Researcher: The surface this nanobody covers on ribosome-binding factor A from Rikenellaceae is a stretch of beta strands, bordered by helices and a loop.

The target sequence is: METTRQQKIAKQIQRDMAEIFQKEGAEIVRGVLVTVTAVRVSPDFSYAKIYVSVFPFEQNAAVMATLEQHNWFLRRALGQRIRNQLKTVPEIQFFLDDSLEYIEQIDRAMHREE

The starting nanobody is: EVQLVESGGGLVQPGGSLRLSCAASGFTFSRSNMGWFRQAPGQEREFVALIDSSGRFTDYSDSARGRFTISRDNAKNTVYLQMNSLKPEDTGVYFCAAGGKFSTRSERYYEYWGQGTQVTVSS

Computed backbone of the complex, before any changes:
Amino acid sequence: METTRQQKIAKQIQRDMAEIFQKEGAEIVRGVLVTVTAVRVSPDFSYAKIYVSVFPFEQNAAVMATLEQHNWFLRRALGQRIRNQLKTVPEIQFFLDDSLEYIEQIDRAMHREE
Amino acid sequence: EVQLVESGGGLVQPGGSLRLSCAASGFTFSRSNMGWFRQAPGQEREFVALIDSSGRFTDYSDSARGRFTISRDNAKNTVYLQMNSLKPEDTGVYFCAAGGKFSTRSERYYEYWGQGTQVTVSS
């Protein structure tokens, strides 16, 4: 269970990463929609796990690989936005969130009832 | 030929512990993300834990968090799952899986799979 401060910082990182993808990410995520669906921070704020969904789903692997290749740049961009709230910029890692894809599969199966 | 061989499963009472091992060969283990998945009879296979190639980043299902610990030894090409405070609902076949270039809970991005090891938690 995350503390209130962990939750507050996680929400801030989620907003900042969304802005980074929108404003600075055109080269990195061209032609796809990348949505930050959740962020979890460690208790000491030394790392953050950033969950993303990608649309279209066929681009999942390519986009995730590109995010990992640009990890340093994305972390630096995050640091410029959160430096007043944390002593050090957390290490970050991106995780694929396929919840929407899974929900669509379940929904499709349920609508096949006749 | 890629091989993943799980071991360490067995019968244990509720509250007990088991340590699973997965010996890997036939690929560059130090560059691969690894995961553990499980499947109970009549249910879909579900994510349990993952660890990235460096060993620094881990993720767990809600049911595993706080009770299970994934680790890896790149010198031995082995990934482990320490399972503590086991419950009957943890019963199932546990599979080791080798992932691709990114961290994910989604089994479809894990290219290689072991045959599984049975874990039974019975009161």
């Amino acid at each position: 269970m995350e503390t209130t401060r962990q939750q507050k910082i996680a929400k801030q990182i989620q907003r900042d990463m969304a802005e980074i993808f929108q404003k600075e990410g055109a080269e990195i995520v061209r032609g796809v929609l990348v949505t930050v669906t959740a962020v979890r921070v460690s208790p000491d704020f030394s790392y953050a796990k950033i969950y993303v969904s990608v649309f279209p789903f066929e681009q999942n692997a390519a986009v995730m690989a590109t995010l990992e290749q640009h990890n340093w740049f994305l972390r630096r961009a995050l640091g410029q936005r959160i430096r007043n709230q944390l002593k050090t910029v957390p290490e970050i890692q991106f995780f694929l969130d396929d919840s929407l894809e899974y929900i669509e599969q379940i929904d499709r199966a349920m609508h096949r009832e006749e | 030929e890629v091989q993943l061989v799980e071991s360490g499963g067995g019968l244990v009472q509720p509250g007990g512990s088991l340590r699973l091992s997965c010996a890997a060969s036939g690929f560059t283990f130090s560059r691969s993300n690894m995961g553990w998945f499980r499947q109970a009879p009549g249910q879909e296979r579900e994510f349990v834990a993952l660890i990235d190639s460096s060993g620094r980043f881990t993720d767990y299902s809600d049911s595993a968090r706080g009770r299970f610990t994934i680790s890896r030894d790149n010198a031995k090409n082995t990934v482990y799952l320490q399972m503590n405070s086991l419950k009957p609902e943890d019963t199932g076949v546990y599979f080791c899986a080798a992932g691709g270039k990114f961290s994910t809970r989604s089994e479809r991005y894990y290219e290689y799979w072991g045959q599984g090891t049975q874990v039974t938690v019975s009161s």

Numbering runs sequentially along each chain, with no antibody scheme. How should I read the comparisons?

Modeller: The structures and the effects on binding are all computed from modelled interfaces, not measured. Each mutant carries swaps in the nanobody and is compared with the template, the best design so far.

Researcher: What happens with L50D and D59G in CDR2, plus S106E in CDR3?

Modeller: Computed binding goes down. In the template, L50 and D59 rest against target F95, and D59 also forms a salt bridge with target K49 and a hydrogen bond with target Y51. Binder S106 hydrogen-bonds to target D98. The mutant has no reliable pose, but a new charge beside F95 and the loss of the D59 side chain are both plausible costs.

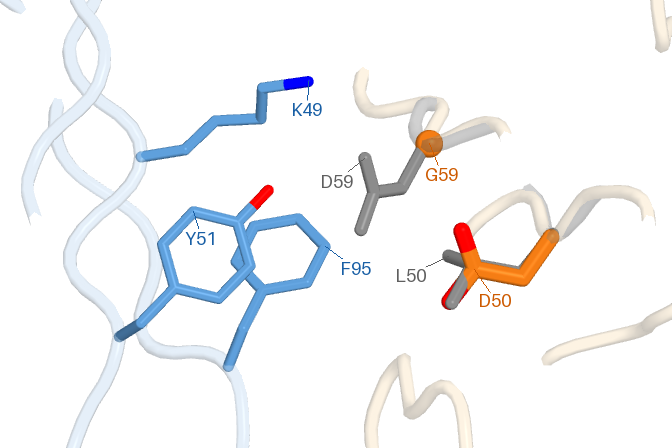
D59G and L50D are overlaid on the template's pose near target K49, Y51 and F95, with old side chains gray, new ones orange and target residues blue. These views use one predicted model apiece and draw its polar contacts as dashes; the discussion ignores those that don't recur across predictions.

Researcher: And F57S, D59Q and F102Y?

Modeller: That set is predicted to be damaging. Binder F57 lies against target Y47, I92 and Q93, and binder F102 against target A61, M64 and L96. Serine removes a ring, glutamine a charge, and tyrosine adds a hydroxyl at a nonpolar patch. Any could matter, and the new contacts are uncertain.

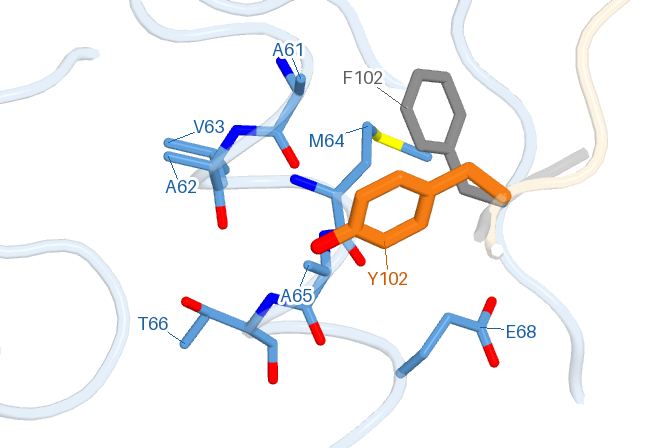
F102Y is overlaid on the template's pose near target A61, M64, A65 and E68.

Researcher: What about F57M and D59Y alongside F102Y?

Modeller: This is also computed to be unfavorable, with no dependable placement. Methionine keeps position 57 hydrophobic but lacks the flat ring, and tyrosine at 59 cannot form the salt bridge to target K49. The three effects can't be separated.

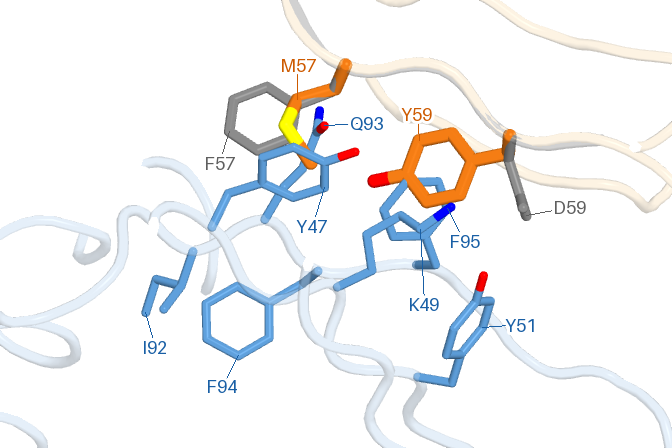
F57M and D59Y are superimposed on the template's pose beside target Y47, K49, Y51 and F95.

Researcher: How does Y109S in CDR3 fare alone?

Modeller: It lowers computed binding. Binder Y109 hydrogen-bonds to target N60 and leans on target L96. The mutant's geometry is unresolved, but serine is probably too short to do either job.

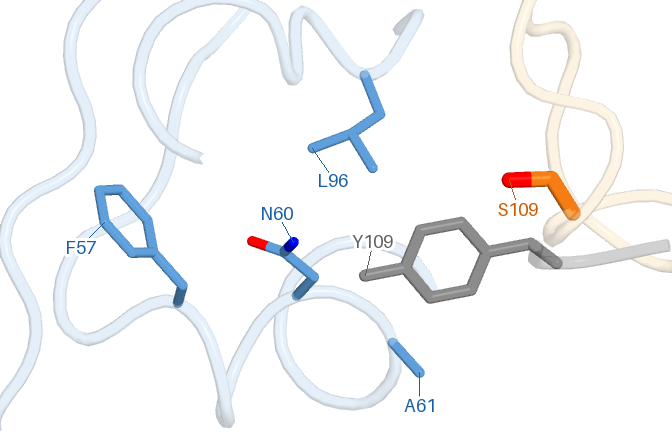
Y109S is shown with the target's F57, N60, A61 and L96.

Researcher: What do D52N, F102Y and T104S do together?

Modeller: They are predicted to be damaging. Binder D52 only grazes target Q93, as T104 does target L96, whereas F102 is well seated. That casts suspicion on F102Y, though a triple mutant without a trustworthy pose can't establish it.

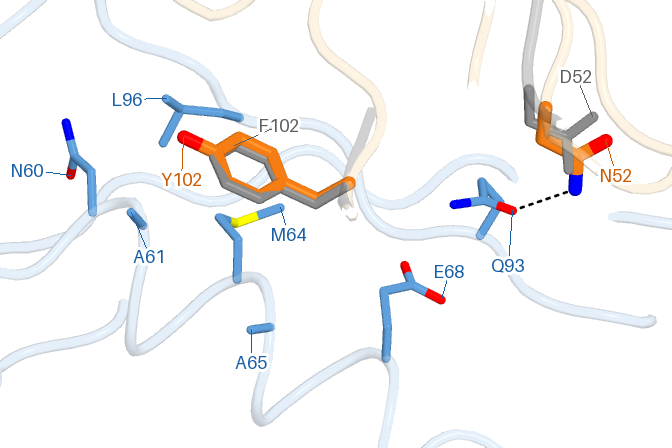
F102Y and D52N appear with target A61, M64, Q93 and L96.

Researcher: And L50F, S103M and R108Y?

Modeller: Computed binding falls, and the binding mode is unclear. In the template, S103 hydrogen-bonds to target Q93, touches target F95 and pairs backbone to backbone with target L96, while R108 forms a salt bridge with target E101. Losing that charge or crowding F95 could be responsible, but no swap is isolated.

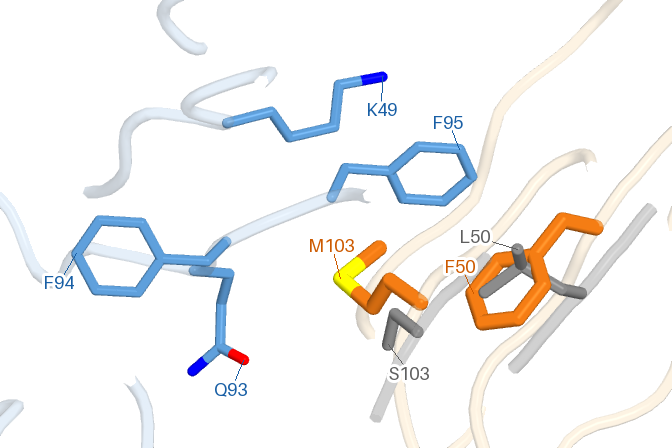
S103M and L50F are drawn with target K49, Q93, F94 and F95.

Researcher: What does D59I do by itself?

Modeller: It is computed to be unfavorable. Isoleucine might still touch target F95, but it offers neither a charge for target K49 nor a hydrogen-bond acceptor for target Y51. With no firm pose, I can only infer that those polar contacts matter.

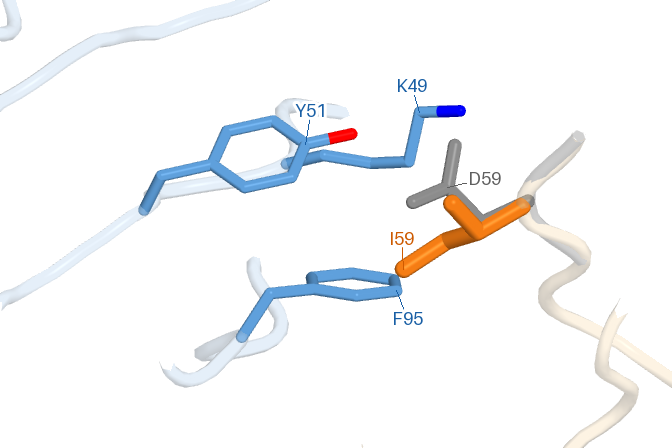
D59I is laid onto the template's pose beside target K49, Y51 and F95.

Researcher: And L50I by itself?

Modeller: Computed binding goes up, and this mutant becomes the template. Both side chains rest on target F95, so the contacts don't explain the gain. Isoleucine branches closer to the backbone and may fit the ring more snugly.

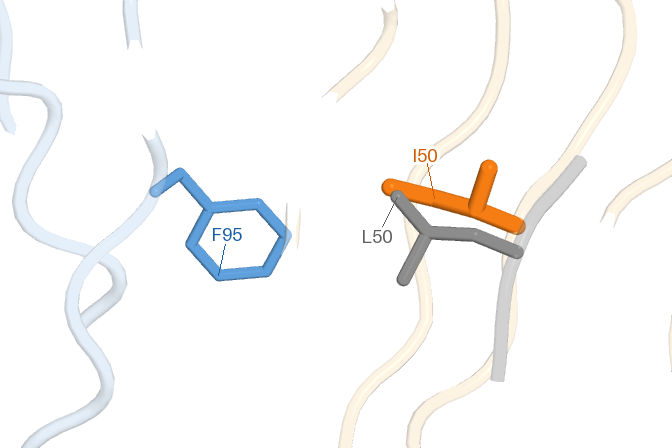
L50I is shown beside target F95.

Researcher: On that template, what about D59H?

Modeller: It is predicted to be strongly damaging. The aspartate pairs with target K49, hydrogen-bonds to target Y51, and sits against both Y51 and F95. The mutant can't be placed reliably, but histidine is bulkier and lacks the negative charge, which suggests polarity alone is not enough.

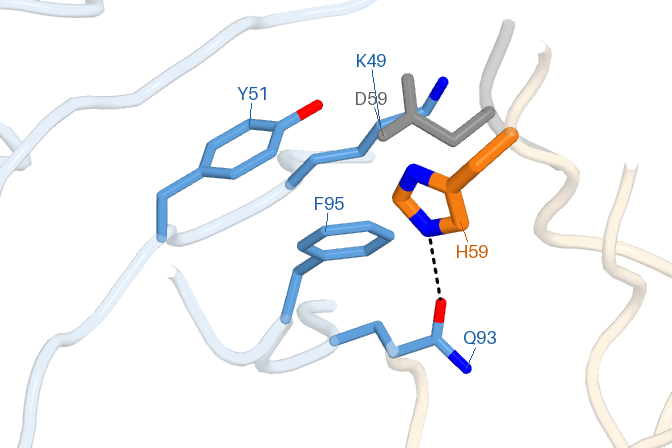
D59H appears among target K49, Y51, Q93 and F95.

Researcher: How about R108W?

Modeller: Computed binding drops sharply. In this template, R108 makes its salt bridge with target D98. Tryptophan's contacts are undetermined, but a large neutral ring would leave that acid without its partner.

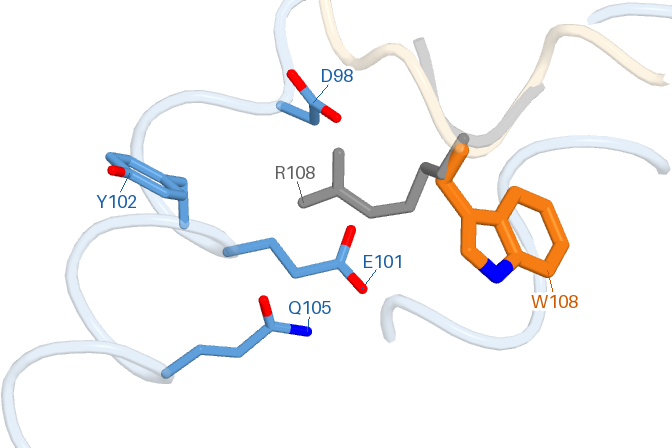
R108W is overlaid on the template's pose near target D98, E101, Y102 and Q105.

Researcher: What does Y109F do?

Modeller: It is computed to be highly unfavorable. Phenylalanine keeps the ring that meets target L96 and loses only the hydroxyl that bonds to target N60. That points to the hydrogen bond as important, although no convincing pose confirms it.

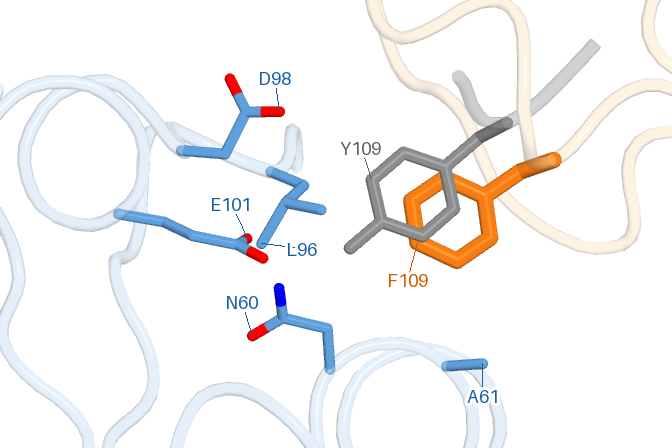
Y109F is drawn with target N60, A61, L96, D98 and E101.

Researcher: And T104W?

Modeller: Computed binding goes down a long way. Binder T104 only brushes target L96, so lost contact hardly explains it. The mutant's pose is uncertain; tryptophan may be too large for the space, or may reshape CDR3.

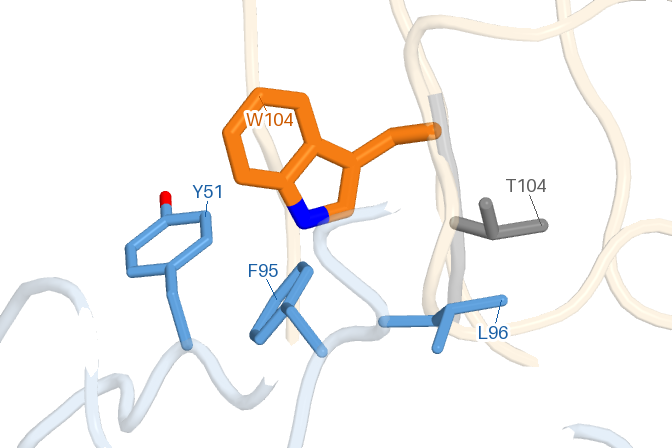
T104W is superimposed on the template's pose near target Y51, F95 and L96.

Researcher: What about S103M alone?

Modeller: It is predicted to be strongly advantageous, and joins I50 in the template. Methionine keeps serine's contact with target F95 and the backbone hydrogen bond to target L96, and now also lies along target Q93. The longer, flexible side chain probably fills space over the strand. The same swap appears in the unfavorable mutant with L50F and R108Y, so a combination can hide a useful change.

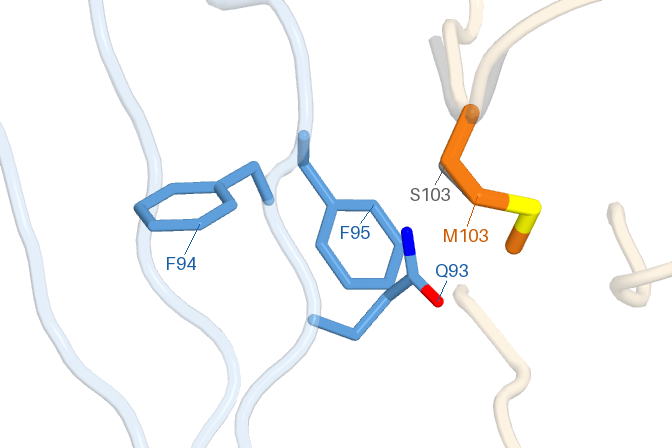
S103M is shown with target Q93, F94 and F95.

Researcher: What happens with M103S, R108G and Y109F?

Modeller: Computed binding falls steeply, and no clear pose emerges. The swaps remove the methionine lying on target Q93, the arginine now bridging target D98 and E101, and the hydroxyl for target N60. Serine at 103 and phenylalanine at 109 are each disfavored in single comparisons, so glycine's share is unknown.

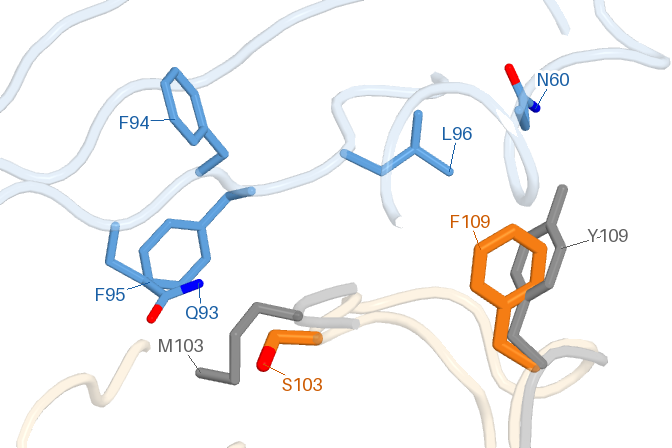
M103S and Y109F are laid onto the template's pose near target N60, Q93, F95 and L96.

Researcher: And D52N, R56H and T58E, all in CDR2?

Modeller: The set is computed to be favorable, and all three enter the template. Binder N52 hydrogen-bonds to target Q93, which aspartate scarcely reaches. H56 trades arginine's salt bridge with target E91 for a hydrogen bond and adds contact with target Y47. E58 keeps the backbone hydrogen bond to target K49. Elsewhere, binder F57 gains contact with K49, and framework R65 is no longer near the like-charged target R40. Any of these changes could contribute.

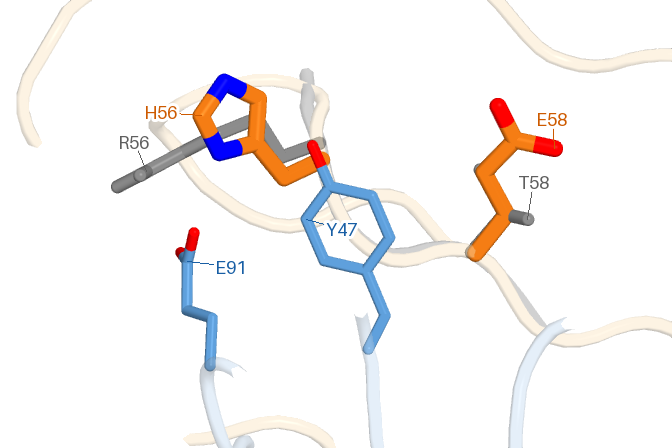
R56H and T58E appear with target Y47 and E91.

Researcher: How do H56I, F57N and D59F fare?

Modeller: They are predicted to be severely damaging. Isoleucine can't keep histidine's hydrogen bond to target E91, asparagine replaces a ring spanning target Y47, K49, E91, I92 and Q93, and phenylalanine removes the charge facing K49. The new arrangement is unresolved, but CDR2 probably loses much of its hold.

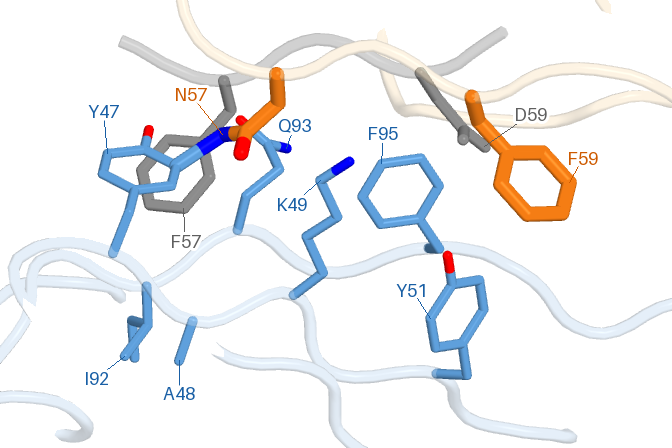
F57N and D59F are drawn with target Y47, K49, Y51, Q93 and F95.

Researcher: What about H56R?

Modeller: It is predicted to be tolerated, with computed binding about level, and the template keeps H56. Arginine gives up the contact with target Y47 but lies against target E91 and forms a salt bridge with it, apparently an even trade. This suggests the earlier CDR2 gain owes more to the swaps at 52 or 58.

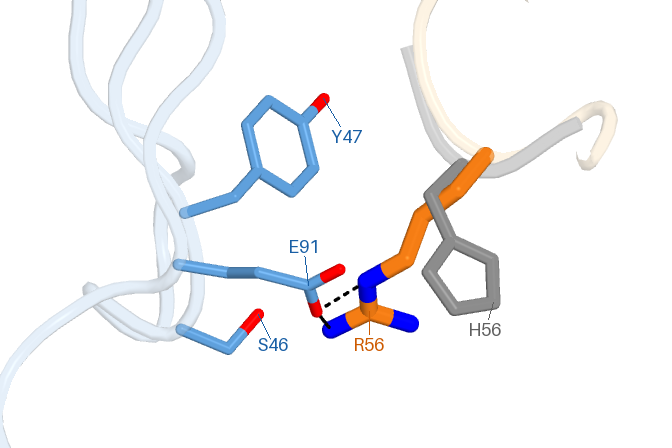
H56R is shown beside target S46, Y47 and E91.

Researcher: And F102Y alone?

Modeller: Computed binding goes down sharply. Tyrosine still meets target A61, M64 and L96, so the local contacts don't explain the loss. One possibility is that burying a hydroxyl in this nonpolar patch is costly and shifts the binder. Consistent with a shift, binder H56 loses target Y47, and binder R65 again approaches target R40.

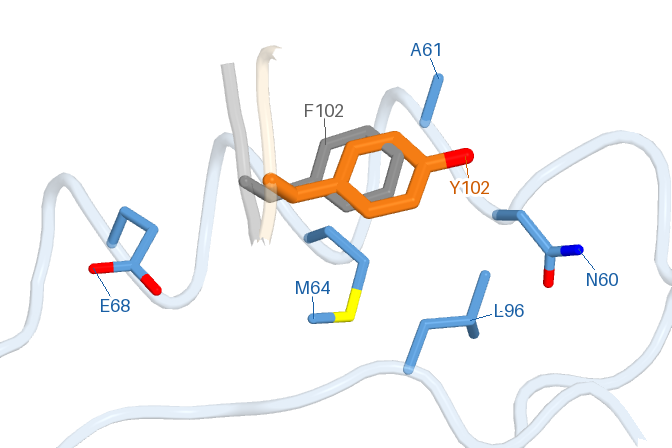
F102Y appears with target N60, A61, M64, E68 and L96.

Researcher: What does E58A do?

Modeller: Computed binding is essentially unchanged, and E58 stays. The hydrogen bond to target K49 comes from the binder's backbone, so alanine makes it too. Together with H56R, this hints that N52 drives the CDR2 gain, though no mutant isolates it.

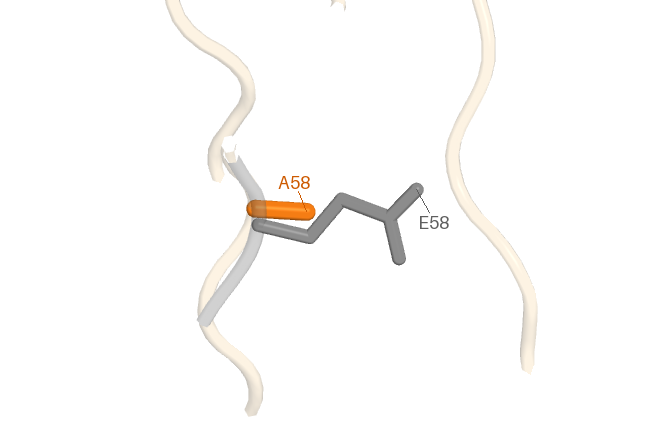
E58A is shown with no target residue near enough to draw.

Researcher: Which design ranks best overall?

Modeller: The one carrying L50I, D52N, R56H, T58E and S103M. Its computed binding is far above the start's, and its interface is predicted with confidence.

Its sequence is: EVQLVESGGGLVQPGGSLRLSCAASGFTFSRSNMGWFRQAPGQEREFVAIINSSGHFEDYSDSARGRFTISRDNAKNTVYLQMNSLKPEDTGVYFCAAGGKFMTRSERYYEYWGQGTQVTVSS

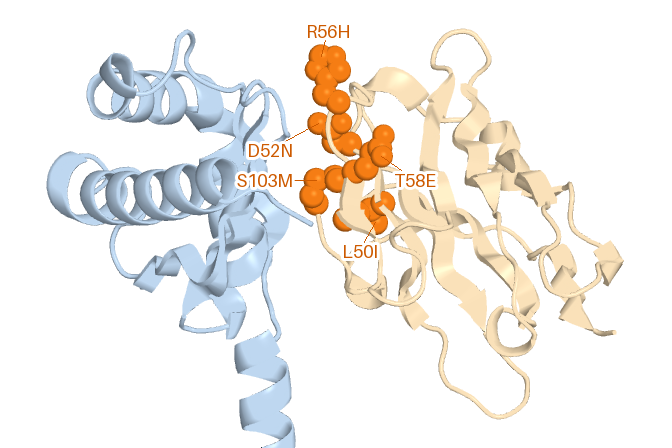
The whole final complex is shown with the target pale blue, the binder pale orange and side chains that differ from the start as orange spheres.

Researcher: So what does this target want from a binder?

Modeller: The predictions favor well-fitted nonpolar side chains: isoleucine at binder position 50 against target F95, methionine at 103 over target Q93 and F95, and phenylalanine at 102 on target A61, M64 and L96. Binder F57 also looks worth keeping, though it is only ever changed in combinations.

Around these, they favor specific polar partners: aspartate at 59 for target K49 and Y51, arginine at 108 for target D98 and E101, tyrosine at 109 for target N60, and probably asparagine at 52 for target Q93. Binder position 56 accepts histidine or arginine, and 58 accepts glutamate or alanine.

In the binder, the predictions argue against removing the charge at 59 or 108 and against putting tryptophan at 104. They also treat similar rings very differently, disfavoring both adding a hydroxyl at 102 and removing one at 109.